Engineer: The target is a VbhA domain-containing antitoxin from the Rhizobium/Agrobacterium group: MSTDPETRRSIAQRALDRSITRGIPLKDDEAFMALLEQWIAGEIPMRVMRERYFSAVAQRIRDIADR

The starting nanobody is: EVQLVESGGGLVQPGGSLRLSCAASGRTISNDILAWYRQAPGKGRELVAGINDDGGTFYADSVKGRFTISRDNAKNTLYLQMNSLRPEDTAVYYCVALSFDVDYSSPDSTPVDFLWGQGTLVTVSS

Where do they meet?

Analyst: On a mostly helical site. The binder's CDR3 covers target residues including Ile11, Arg22, Phe32, Trp39 and Met46, while CDR2 lies along the target's Arg50, Phe54 and Ile61. Numbering is sequential along each chain, not an antibody scheme. All structures and binding changes here are computed, not measured.

Engineer: The first trial changes the binder's Phe114 to Tyr in CDR3. What happens?

Analyst: Phe114 rests on the target's Ile24 and Leu26, and its backbone hydrogen-bonds to target Arg22. Predicted binding is about level with the parent sequence, meaning the best design so far, which stays in place. Tyrosine keeps all these contacts, so its hydroxyl seems to add little.

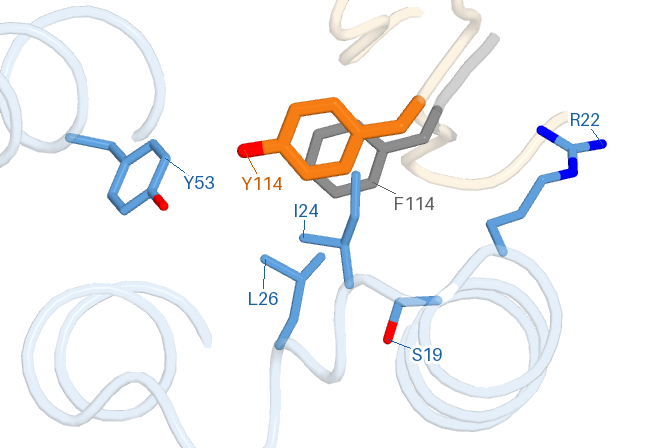
Phe114 to Tyr, with the old side chain gray, the new one orange, and target residues including Arg22, Ile24 and Leu26 blue. Here and below, any dashes link polar atoms that lie close in one sampled model; the discussion ignores those that don't recur across predictions.

Engineer: What about Gly56 to Val in CDR2, where the glycine grazes the target's Phe54?

Analyst: Expected affinity hardly moves. Valine sits against Phe54, but binder Asn31 loses its backbone hydrogen bond to target Arg50, perhaps offsetting that gain.

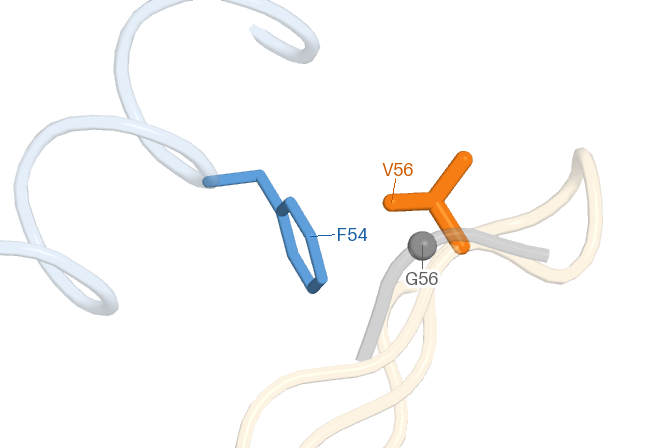
Gly56 to Val beside target Phe54.

Engineer: The binder's Thr57 also skims target Phe54. How does Thr57 to Pro fare?

Analyst: It is predicted to bind worse. No reliable bound arrangement emerges, so contacts cannot explain it, though proline may distort the CDR2 backbone.

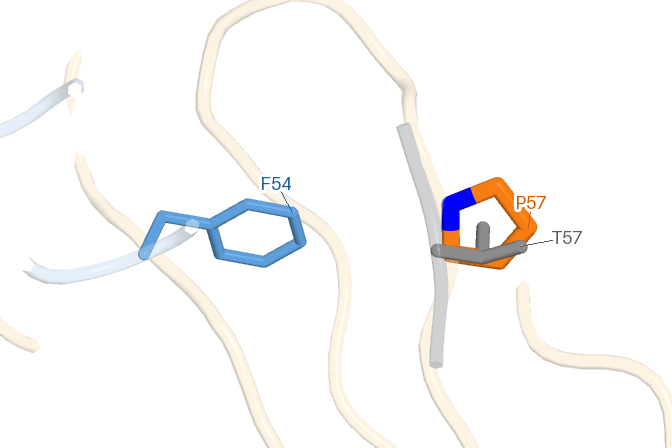
Thr57 to Pro, overlaid on the parent's pose near target Phe54.

Engineer: And Asn52 to Val, at a CDR2 position lying against the same target ring?

Analyst: That mutation is expected to reduce affinity. The variant's placement is uncertain, but a branched, nonpolar side chain may fit poorly so near the target's charged Arg50 and Glu51.

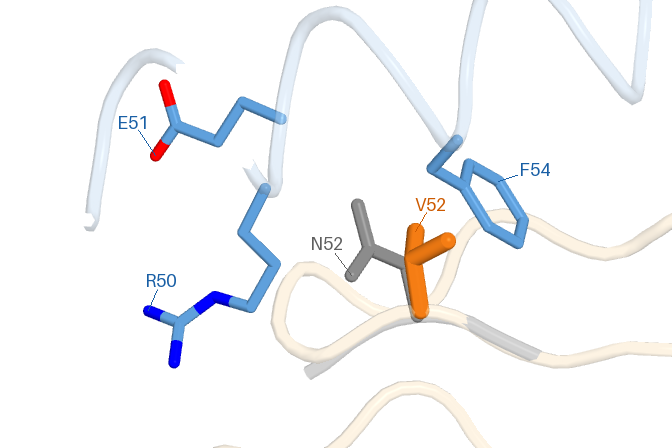
Asn52 to Val, overlaid on the parent's pose by target Arg50, Glu51 and Phe54.

Engineer: In CDR3, Phe100 nestles among the target's Phe32, Met46, Met49, Arg50 and Tyr53. What does Phe100 to Tyr do?

Analyst: It gives a poorer predicted binder, with no dependable model of the complex. Burying a hydroxyl in this largely hydrophobic pocket is plausibly costly.

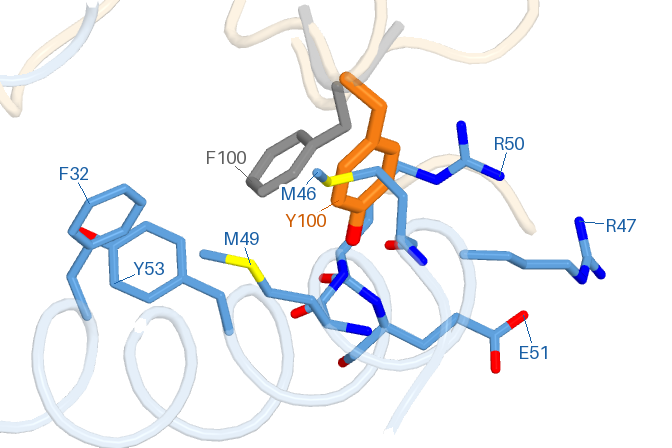
Phe100 to Tyr, overlaid on the parent's pose among target Phe32, Met46, Met49, Arg50 and Tyr53.

Engineer: Suppose the binder's Phe114 goes to Asn, removing the ring from target Ile24 and Leu26?

Analyst: Binding is predicted to stay much the same. Asparagine trades the old contacts for a hydrogen bond to the Ile24 backbone, which may compensate. The starting design remains the parent sequence.

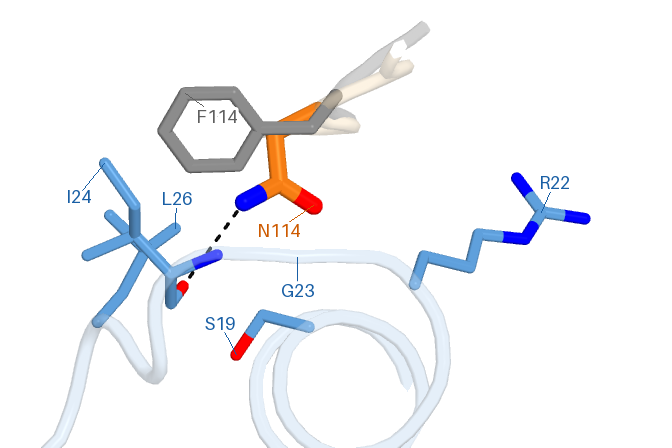
Phe114 to Asn near target Arg22, Ile24 and Leu26.

Engineer: Ser109 in CDR3 makes a backbone hydrogen bond to the target's Arg14. What comes of Ser109 to Tyr?

Analyst: This is expected to be a far stronger binder, and it becomes the parent sequence. The ring lies against the target's Met1 and Ile11, probably covering nonpolar surface that serine cannot reach. Binder Asp101 now meets target Met46, and binder Thr110 hydrogen-bonds to target Arg18, while the binder's Phe100 and Phe114 lose touch with target Met49 and Leu26, respectively.

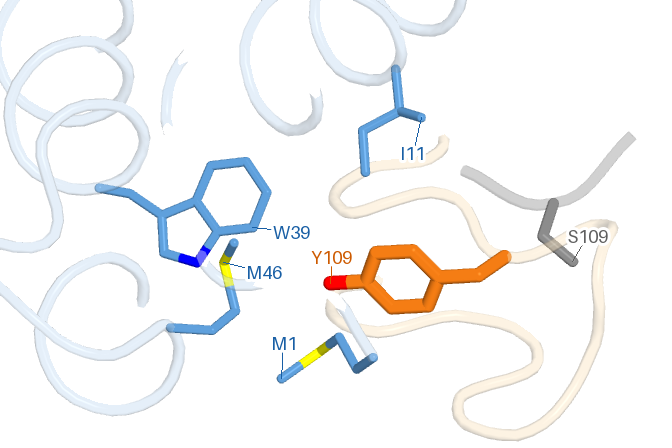
Ser109 to Tyr with target Met1, Ile11, Trp39 and Met46.

Engineer: In that parent, CDR3's Val112 touches the target's Leu26 and Phe32. How about Val112 to Phe?

Analyst: The mutation is predicted to strengthen binding and is carried forward. Phenylalanine keeps both contacts and reaches the target's Ala15, Leu16 and Leu36, suggesting a hydrophobic hollow that valine only partly fills.

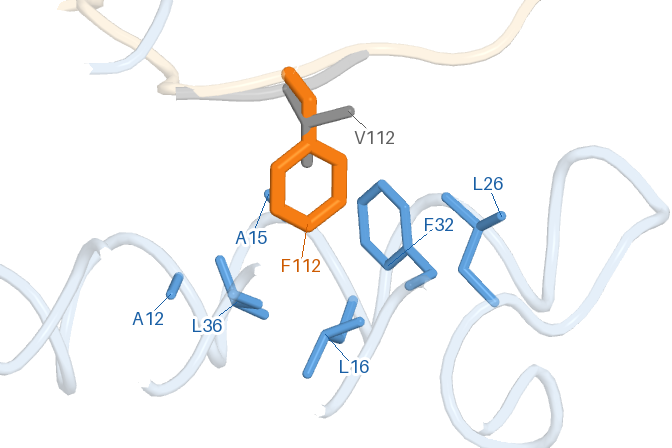
Val112 to Phe among target Ala15, Leu16, Leu26, Phe32 and Leu36.

Engineer: What of the binder's Gly56 to Asp, at the edge of target Phe54?

Analyst: Predicted affinity is essentially unchanged, so glycine stays. Aspartate leans on Phe54, while binder Leu115 parts from target Arg22. With valine also neutral, extra contact here seems to matter little.

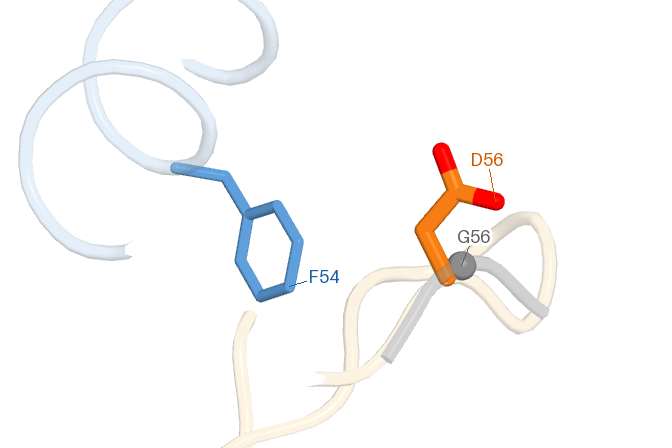
Gly56 to Asp beside target Phe54.

Engineer: Tyr59 in CDR2 only brushes the target's Ile61. Does Tyr59 to Asn change anything?

Analyst: It is expected to bind about as well, and is not kept. Asparagine is equally peripheral, which may be why, and binder Leu115 again leaves target Arg22.

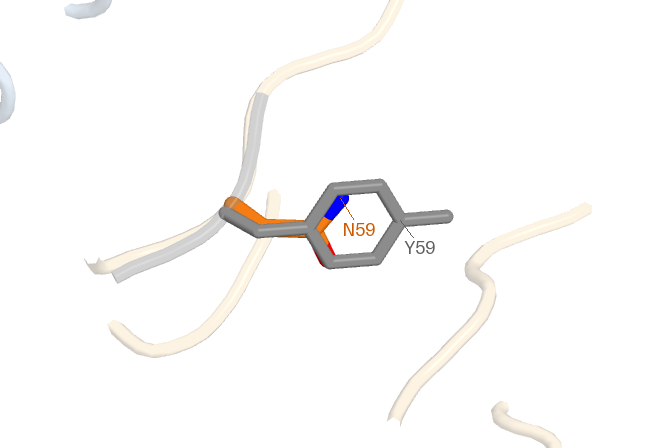
Tyr59 to Asn, with no target residue near enough to show.

Engineer: CDR3's Asp113 forms salt bridges with the target's Arg18 and Arg22. What follows from Asp113 to Gln?

Analyst: It is predicted to weaken binding. Neutral glutamine loses both bridges and merely grazes target Ser19, and the binder's Phe114 and Leu115 also let go of Arg22. Binder Asp53 gains packing against target Arg50, apparently too little to replace the charge pairing.

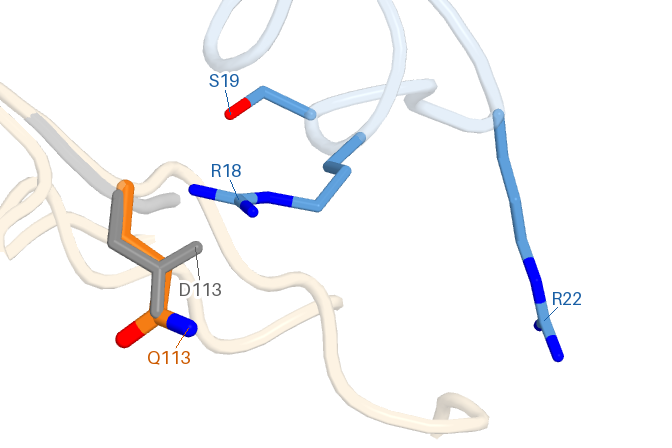
Asp113 to Gln near target Arg18, Ser19 and Arg22.

Engineer: The binder's Phe100 now sits against target Met46 and Arg50. And Phe100 to Glu?

Analyst: That is a much poorer predicted binder, with no trustworthy pose. Although Arg50 offers an opposite charge, the glutamate and tyrosine results together suggest that this pocket prefers a wholly nonpolar side chain.

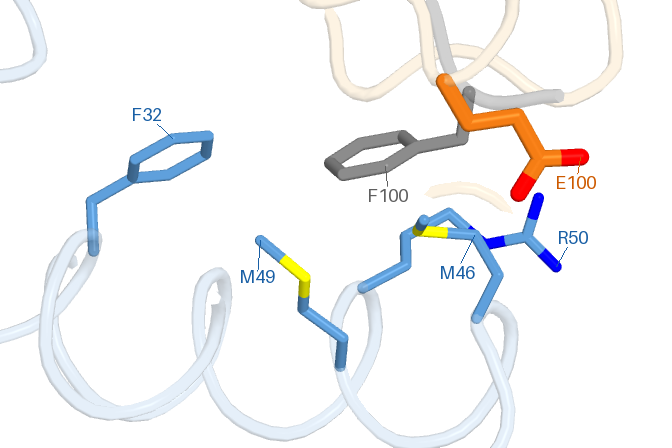
Phe100 to Glu, overlaid on the parent's pose among target Phe32, Met46, Met49 and Arg50.

Engineer: Pro111 in CDR3 tucks against the target's Ile11, Ala15 and Trp39. How does Pro111 to Ser do?

Analyst: It is expected to reduce affinity sharply. The complex cannot be modelled with confidence, but serine probably gives up both nonpolar packing and proline's restraint on the loop.

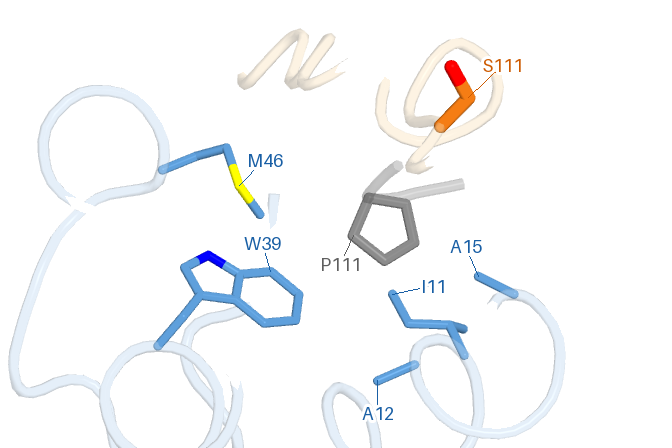
Pro111 to Ser, overlaid on the parent's pose by target Ile11, Ala15 and Trp39.

Engineer: What about Leu98 to Met, early in CDR3, where leucine contacts the target's Tyr53?

Analyst: It is predicted to bind better and becomes the parent sequence. Methionine itself scarcely reaches Tyr53, so the benefit may come from letting other residues settle. Binder Asn52 gains a hydrogen bond to target Arg50, and the binder's Phe100 and Phe114 both pick up target Phe32, with Phe114 leaving target Ile24.

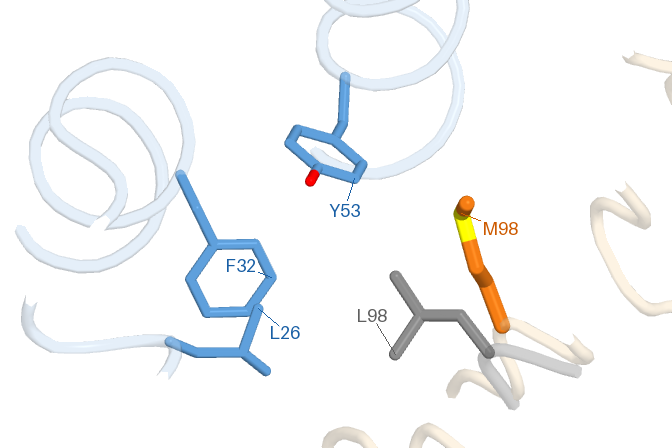
Leu98 to Met near target Leu26, Phe32 and Tyr53.

Engineer: CDR3's Leu115 lies along the target's Arg22. What does Leu115 to Trp give?

Analyst: This variant is expected to be a weaker binder. Tryptophan still rests on Arg22. Binder Val102 gains contact with target Met46 and Arg47, and binder Tyr104 hydrogen-bonds to the Met46 backbone, while binder Asp101 loses that residue. These shifts do not clearly explain the result.

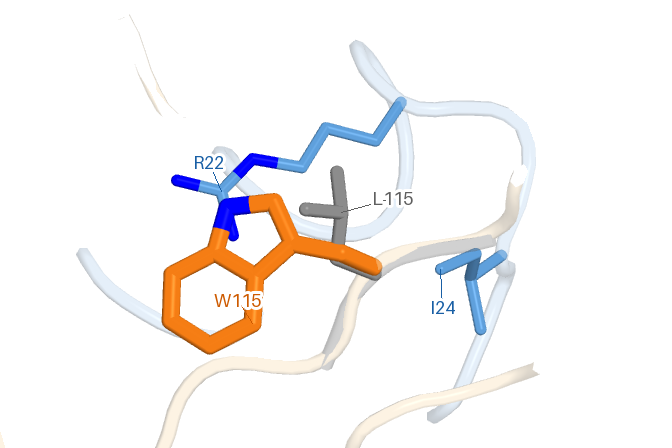
Leu115 to Trp beside target Arg22 and Ile24.

Engineer: And the binder's Pro111 to Ile, at its contact with target Ile11, Ala15 and Trp39?

Analyst: It is predicted to bind far worse. Isoleucine keeps Ile11 and Trp39, loses Ala15, and makes a backbone hydrogen bond to target Arg18. Binder Thr110 loses its bond to that arginine and binder Asp101 leaves target Met46, despite new packing by the binder's Phe100 and Tyr104. Since polar and hydrophobic replacements both suffer, proline's shape and rigidity probably matter.

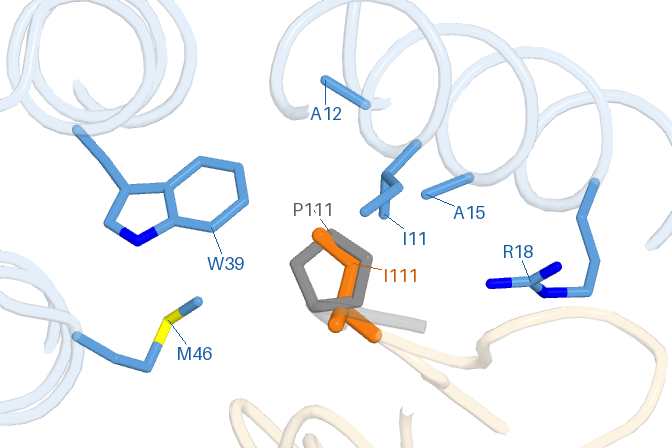
Pro111 to Ile among target Ile11, Ala15, Arg18 and Trp39.

Engineer: Which design comes out best overall?

Analyst: The one combining Ser109 to Tyr, Val112 to Phe and Leu98 to Met, a far better predicted binder than the start: EVQLVESGGGLVQPGGSLRLSCAASGRTISNDILAWYRQAPGKGRELVAGINDDGGTFYADSVKGRFTISRDNAKNTLYLQMNSLRPEDTAVYYCVAMSFDVDYSSPDYTPFDFLWGQGTLVTVSS

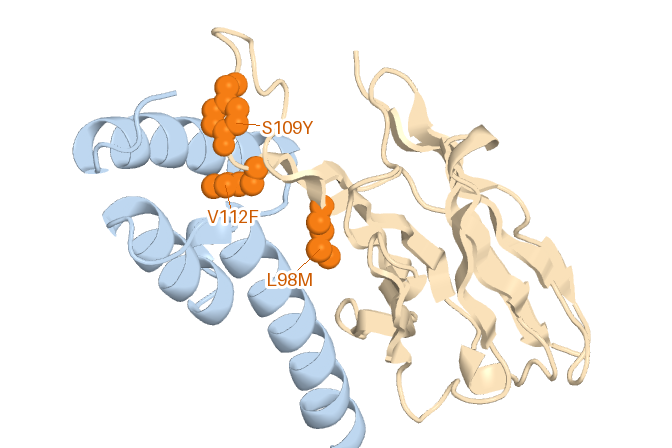
The final complex, with the target pale blue, the binder pale orange, and the changed side chains Met98, Tyr109 and Phe112 as orange spheres.

Engineer: So what does this target want from a binder?

Analyst: The predictions favor a CDR3 that covers its hydrophobic surface with rings: Tyr109 on target Ile11, Pro111 against target Ala15 and Trp39, Phe112 among target Leu16, Leu26, Phe32 and Leu36, and Phe100 by target Met46. They also favor an acidic residue at binder position 113, facing target Arg22, and methionine over leucine at 98. In CDR2, Asn52 and Asp53 make polar contacts with target Arg50, and Phe58 lies along target Phe54 and Ile61, though only Asn52 is varied among these.

Binder positions 56, 59 and 114 tolerate the substitutions tried. The predictions argue against polar groups at 100, replacing Pro111, removing the charge at 113, valine at 52, proline at 57 and tryptophan at 115.